Scientist: How does a small helical binder grip a surface where greasy side chains lie among charges, histidines and a loop? That is the problem posed by this DUF2470 domain-containing protein from Oscillatoriophycideae.

The target sequence is: MSNHASQGAPLNEKLLAKISAHLNEDHLDDLLACARVMGGLTWAEQATVVSLDTTGINLDVSGCEKRQSLRLEFPTHVEGVLSLRRTLENMITESRAQLSWQAKQD

The starting minibinder is: SRRLRRLREIIATTRALIALLQAKPKGAAAAKWARFLVRALKENLEDLLEEAEEEEEEEEEEEQQ

Predicted complex (target, then binder):
């Protein structure tokens, strides 16, 4: 049985669009980290959100004169604003940690 | 009605999340996230309240017919 209190307020298309815009305005370095680590696109220099839904993020990734679509799936279906925030924060934190670890191994 | 009951549940959940986000930001980055989310949720709440008011009026009109 899902815990609706831990999901937060329910998502809708308007909220998803606002969250997508916020990510593109204030979290570009975070999106790039996810594209490089989770997407494996080590050539990436920029990533922006094209769309956000309850199962993942669609990114537009560019760099090194390449451009590619990238789908990053959430580990679970996300139904609310709070769980979406937590999921995004976890993905960003993990990706940044992996980049820091990789820099040390070099 | 079932729709009005659902709207009232969403309204209550939205208010609770706004209160939670306003009460305890966990750092500068979290505070920025919280301010953005509070603004977005308040806009959504306004739409929900209008929708619920319209639904209440429709149910009252149907009962009087």
């Amino acid at each position: 049985m899902s815990n609706h209190a831990s999901q937060g307020a329910p998502l809708n298309e308007k909220l998803l669009a606002k969250i997508s815009a916020h990510l593109n305005e204030d979290h570009l370095d975070d999106l790039l980290a996810c594209a490089r680590v989770m997407g494996g696109l080590t050539w990436a220099e920029q990533a922006t959100v094209v769309s956000l839904d309850t199962t993942g993020i669609n990114l537009d990734v560019s760099g090194c004169e390449k451009r590619q679509s990238l789908r990053l799936e959430f580990p679970t279906h996300v139904e609310g604003v709070l769980s979406l925030r937590r999921t995004l924060e976890n993905m960003i934190t993990e990706s940044r940690a992996q980049l820091s670890w990789q820099a040390k191994q070099d | 009605s079932r729709r009005l009951r659902r709207l009232r549940e969403i309204i209550a959940t939205t208010r609770a999340l706004i209160a939670l986000l306003q009460a305890k930001p966990k750092g500068a980055a979290a505070a920025k996230w919280a301010r953005f989310l509070v603004r977005a949720l308040k806009e959504n709440l306004e739409d929900l309240l209008e929708e619920a008011e319209e639904e209440e009026e429709e149910e009252e009109e149907e009962e009087q017919q």

Colleague: It has to cover the nonpolar patches while accommodating their polar neighbors. Binder helix 1 meets the target's G8–P10 loop and L82, while helix 2 runs along the target from L15 to H27. All structures and effects here are computed predictions of the interface, not measurements.

Scientist: The opening step swaps L17S and L20F in the binder. L17 rests against target G8, A9, V81 and L82, while L20 grazes L82.

Colleague: Computed binding goes up, making this the incumbent, the design to beat. S17 hydrogen-bonds to the target's A9 backbone, F20 covers L82, and binder L21 gains L82 and R85. The ring may take over the nonpolar work while serine secures the loop.

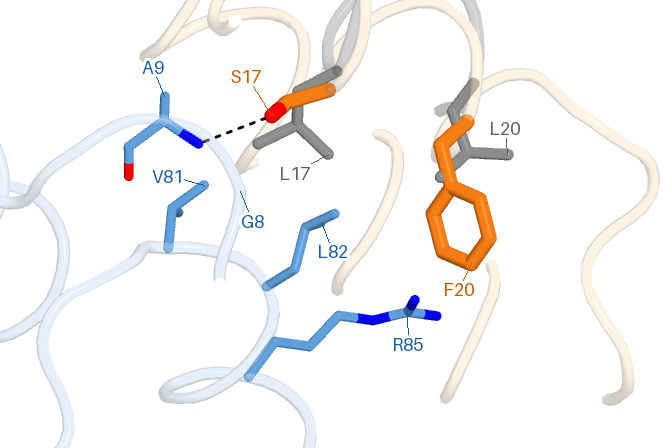
L17S and L20F near target A9 and L82, with old side chains gray, new ones orange and target residues blue. Throughout, dashed lines are the polar contacts of just the one model drawn; a bond that most other predictions lack is treated as absent in the text.

Scientist: What about E9Y, A34D and N44H? E9 has no steady partner, A34 skims target R85, and N44 skims N12 and L15.

Colleague: The modelled interaction is about unchanged, so the incumbent stays. D34 forms a salt bridge with R85 and H44 meets L15, but lost contacts at binder L21, L37 and L41 may offset that.

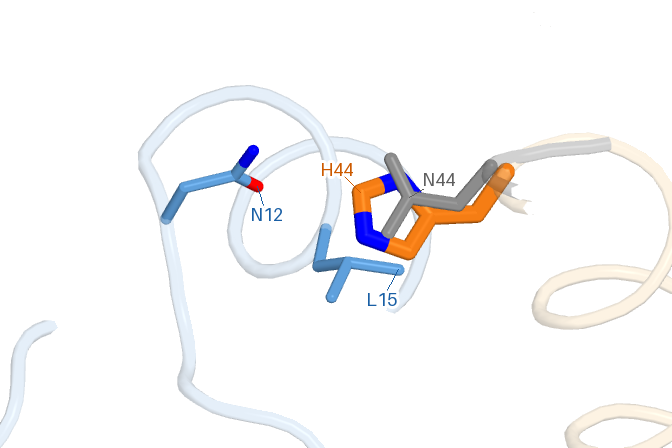
N44H beside target N12 and L15.

Scientist: Next come I10L, F36M and A40V. I10 touches target P10; F36 lies against K18, I19 and H22; A40 brushes L15 and K18.

Colleague: Computed binding goes down sharply. L10 keeps P10 and V40 reaches L15 and K18, but M36 loses K18. Trading a flat ring for a flexible chain is a plausible cause, though not an isolated one.

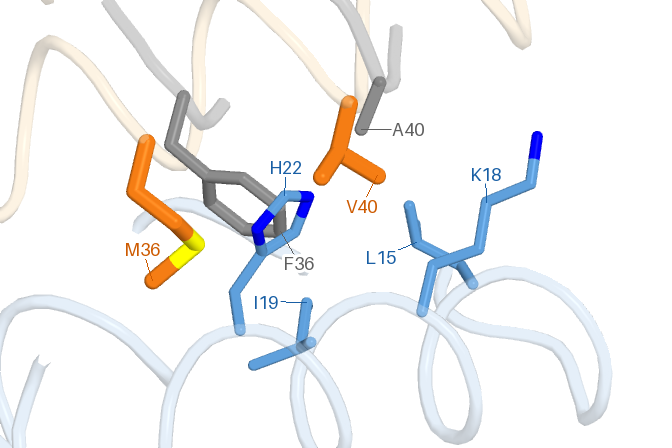
F36M and A40V with target L15, K18, I19 and H22.

Scientist: And K32R, A34L and E43I? K32 leans on target D26, A34 is near R85, and E43 pairs with K18.

Colleague: Computed binding holds level. R32 bridges to D26 and L34 lies against R85, while I43 gives up the K18 salt bridge. Gains and losses may cancel.

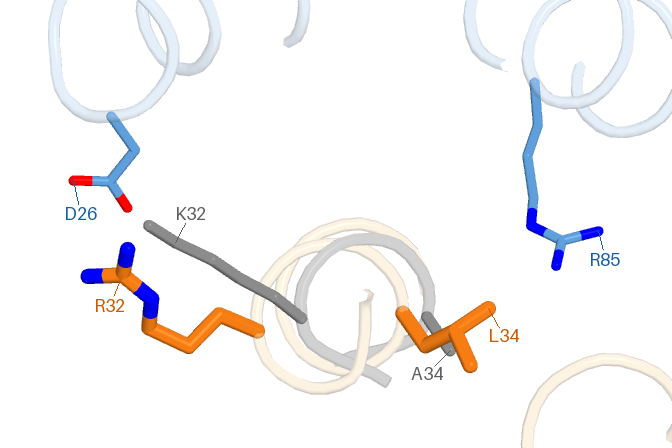
K32R and A34L with target D26 and R85.

Scientist: Take T14I, F20L and A30S. T14 grazes target A9, F20 covers L82, and A30's backbone hydrogen-bonds to R85.

Colleague: The modelled interaction gets weaker, although S30 adds a hydrogen bond to R85. L20 hardly reaches L82, and that thinner coverage probably matters.

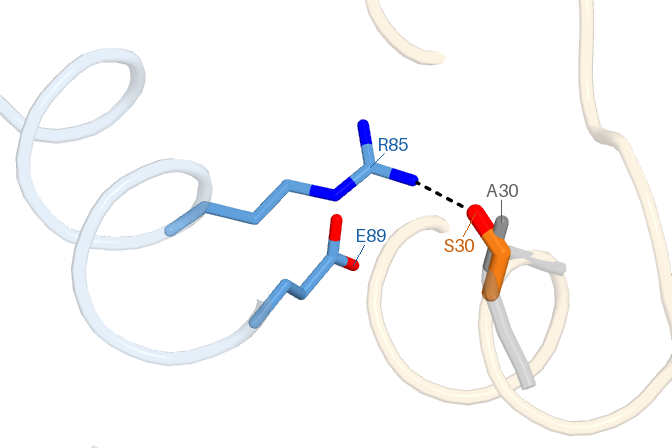
A30S near target R85 and E89.

Scientist: Now K24L, W33F and N44H. K24 has no lasting contact, W33 spans target I19, H22, L23, H27, L88 and E89, and N44 is near N12 and L15.

Colleague: This set is predicted to improve binding and becomes the incumbent. F33 exchanges L23 and H27 for R85, L24 brushes R85, and H44 settles on L15 as binder L41 leaves it. The smaller ring may seat better, but the credit is shared.

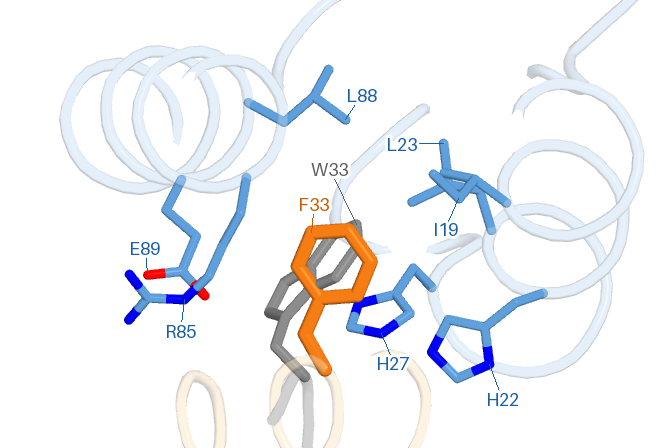
W33F among target I19, H22, L23, H27 and R85.

Scientist: What of T13A, E43K and D47E? T13 sits on target G8 and A9, E43 bridges to K18, and D47 to K14.

Colleague: Computed binding hardly moves. A13 only skims the loop, E47 keeps the K14 bridge, and K43 loses the one to K18. That exposed pair seems dispensable, perhaps because water competes for both charges.

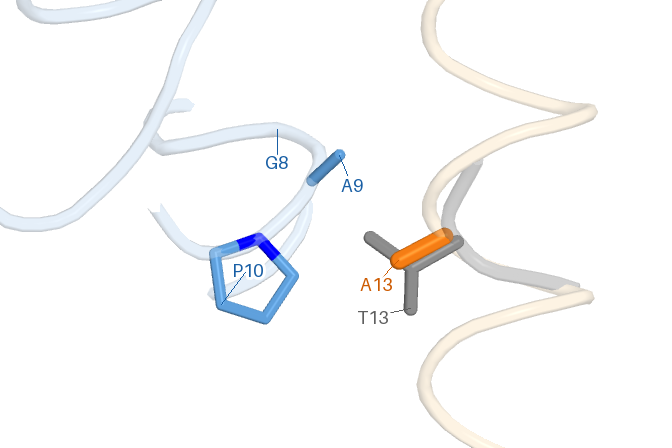
T13A beside target G8, A9 and P10.

Scientist: Consider F20I and K32N. F20 rests on target L82, and K32 contacts D26, hydrogen-bonding to its backbone.

Colleague: The modelled interaction stays much the same. I20 still covers L82, suggesting a ring is optional there, and N32 finds alternative hydrogen bonds with target H22 and H27.

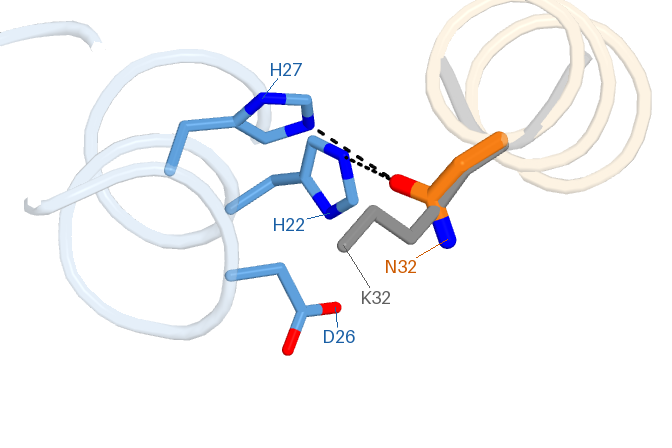
K32N with target H22, D26 and H27.

Scientist: Then I10A, T13A and A34D? I10 touches target P10, T13 touches G8 and A9, and A34 now has no steady partner.

Colleague: No clear change in binding is predicted, and the incumbent stands. A10 lets go of P10, A13 meets target H4, and D34 bridges to R85. Either the loop packing matters little or the bridge compensates.

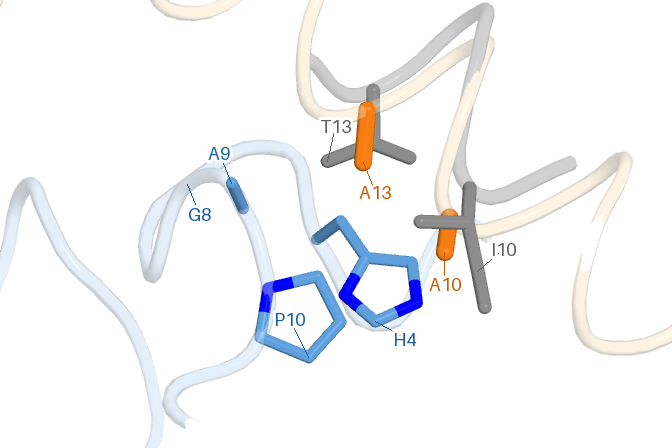
T13A and I10A near target H4, G8, A9 and P10.

Scientist: How about F36W and A40F? F36 lies on target K18, I19 and H22, and A40 grazes L15 and K18.

Colleague: They are predicted to impair binding. W36 hydrogen-bonds to H22 and F40 meets L15 and K18, but binder K32, L37 and E43 lose their respective contacts with D26, I19 and K18. Two enlarged side chains a turn apart may prop the helix away.

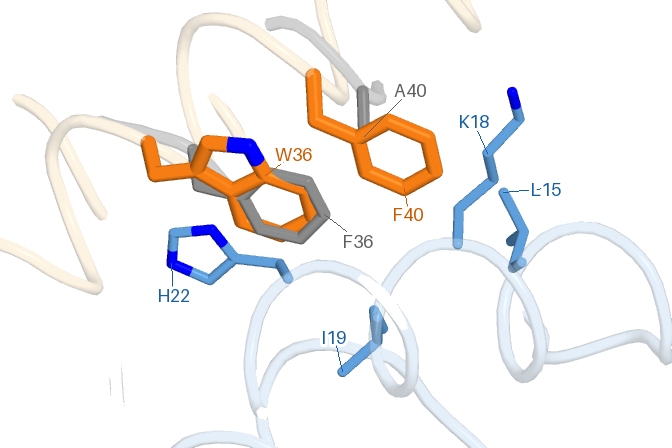
F36W and A40F against target L15, K18, I19 and H22.

Scientist: Next are S17R, L37N and L41S. S17 holds the target's A9 backbone and L82; L37 touches I19, V81 and R85; L41 touches V81.

Colleague: Computed binding goes down steeply, and no reliable bound arrangement emerges, so new contacts can't be read. Making both leucines polar probably strips the hydrophobic center, and arginine may crowd the loop.

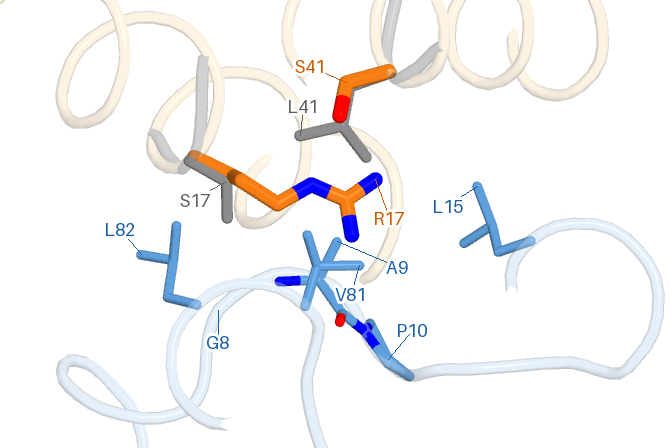
S17R and L41S, laid onto the earlier design's pose, near target A9, L15, V81 and L82.

Scientist: What about F33L, L37V and L41I? F33 contacts target I19, H22, R85, L88 and E89, while L37 reaches I19, V81 and R85, and L41 meets V81.

Colleague: The modelled interaction gets much weaker. L33 loses I19 and H22, V37 retains only R85, and I41 keeps V81. Neighboring contacts rearrange too. Greasiness alone seems insufficient: these positions apparently need the reach to cover I19.

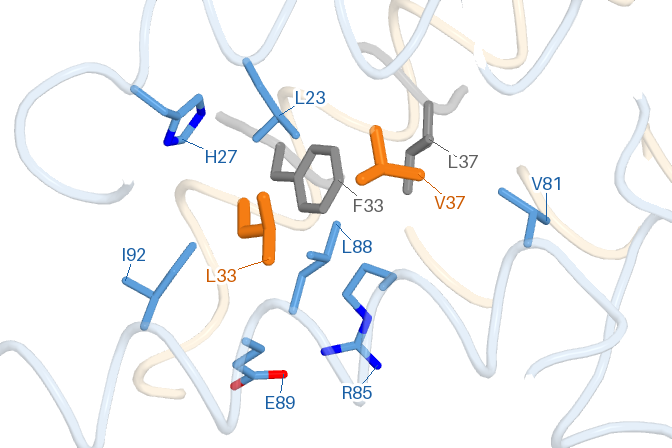
F33L and L37V near target H27, V81, R85 and L88.

Scientist: And F20S, F36V and E43Q? F20 covers target L82, F36 meets K18, I19 and H22, and E43 pairs with K18.

Colleague: Computed binding goes down. S20 still touches L82 and Q43 hydrogen-bonds to H22, but V36 shifts toward L23 and H27. Both it and binder F33 leave I19, which may explain the decline.

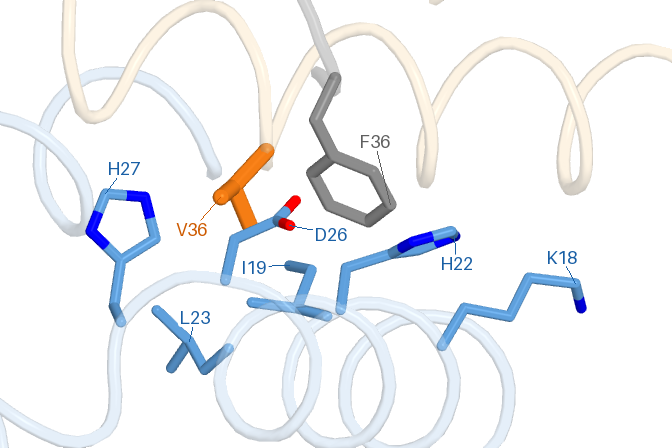
F36V with target I19, H22, L23 and H27.

Scientist: Now A30G, A34D and A40L. A30 skims target E89, A34 lacks a partner, and A40 brushes L15 and K18.

Colleague: The modelled interaction gets stronger, giving a new incumbent. L40 fits against L15, K18 and I19, D34 bridges to R85, and G30 makes no steady contact. Since A34D already appears in two neutral steps, leucine filling a gap is the likelier contributor, though that remains an inference.

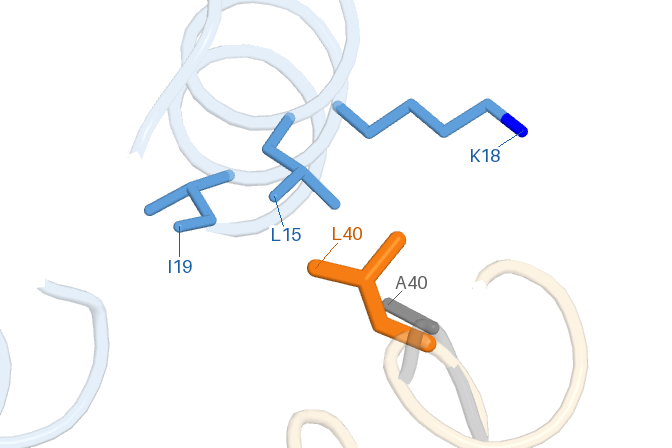
A40L against target L15, K18 and I19.

Scientist: Take S17H, F33Y and E43T. S17 contacts target A9 and L82; F33 now touches I19, H22, H27 and R85; E43 just grazes K18.

Colleague: These swaps are predicted to impair binding. H17 keeps the backbone hydrogen bond and adds G8 and V81, Y33 keeps the same partners, and binder L21 loses L82. Crowding by histidine or burial of tyrosine's hydroxyl could be responsible; the contacts don't settle it.

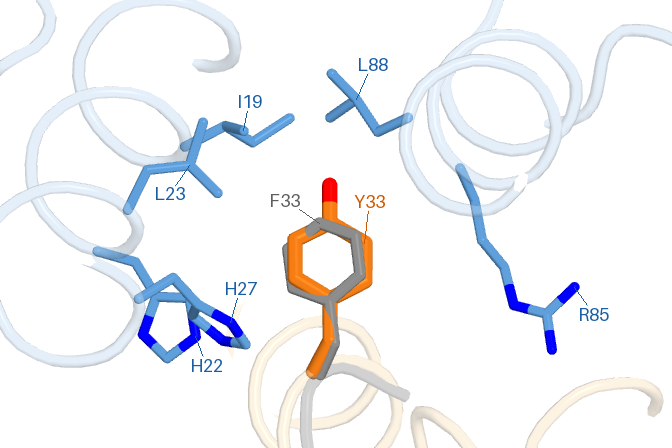
F33Y among target I19, H22, H27 and R85.

Scientist: What of L24A, K32E and F36Y? L24 skims target R85, K32 bridges to D26, and F36 lies on I19 and H22.

Colleague: Computed binding is essentially unchanged. E32 sits near the like-charged D26 but hydrogen-bonds to H22 and H27. Y36 preserves the ring's packing, which probably explains its tolerance, and bonds to the target's K18 backbone.

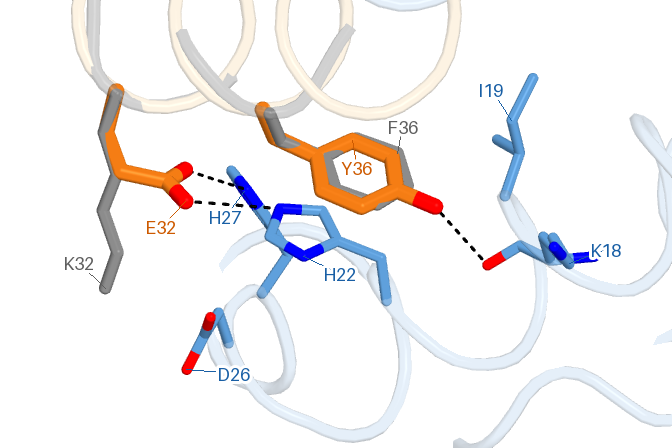
F36Y and K32E with target K18, I19, H22, D26 and H27.

Scientist: And S17T with F36L? S17 holds target A9 and L82, and F36 covers I19 and H22.

Colleague: The modelled interaction gets weaker. T17 keeps the hydrogen bond, but L36 loses I19, and binder L40 and H44 both come off L15. Losing the ring may unsettle helix 2, although threonine could contribute.

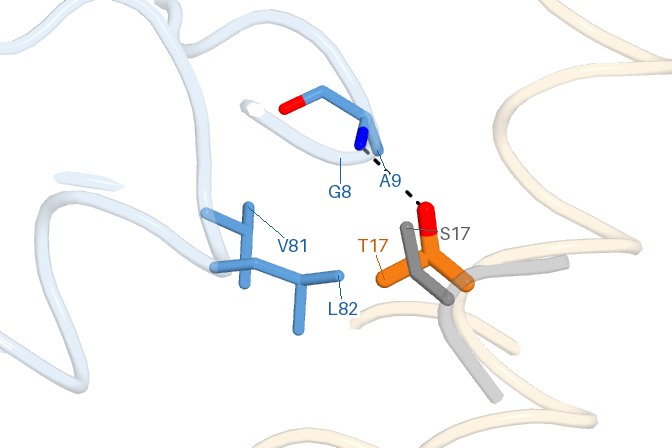
S17T beside target G8, A9, V81 and L82.

Scientist: Which design comes out best overall?

Colleague: The one carrying L17S, L20F, K24L, A30G, W33F, A34D, A40L and N44H. Its computed binding is far above the start's, and its interface is confidently predicted.

Its sequence is: SRRLRRLREIIATTRASIAFLQALPKGAAGAKFDRFLVRLLKEHLEDLLEEAEEEEEEEEEEEQQ

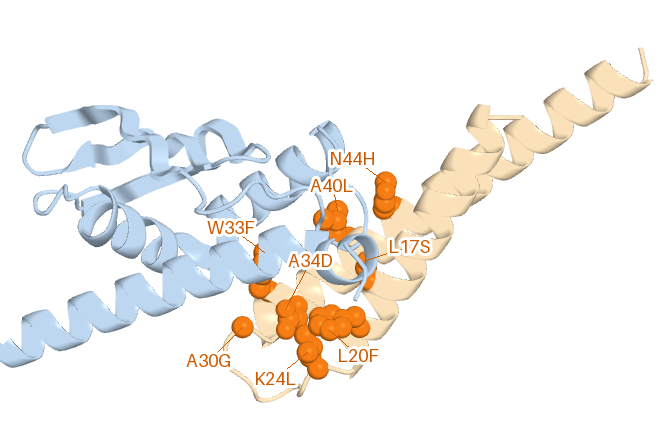
The final complex, with the target pale blue, the binder pale orange and side chains that differ from the start as orange spheres.

Scientist: So what does this target want from a binder?

Colleague: The predictions favor a well-fitted hydrophobic face on helix 2: phenylalanine at 33 and phenylalanine or tyrosine at 36 over target I19 and H22, with leucines at 37, 40 and 41 covering L15, I19 and V81. On helix 1, they favor a small serine at 17 for the target's A9 backbone, and phenylalanine or isoleucine at 20 joining binder L21 over L82. Binder D34 complements target R85 and H44 covers L15, though neither is shown to help alone. Positions 32 and 43 tolerate even charge reversal.

Because the swaps come in groups, the warnings are tentative: avoid polar or shorter replacements for the central leucines, nonaromatic side chains at 33 and 36, and tryptophan at 36 paired with phenylalanine at 40. Above all, the predictions favor keeping the target's I19 and L82 snugly covered.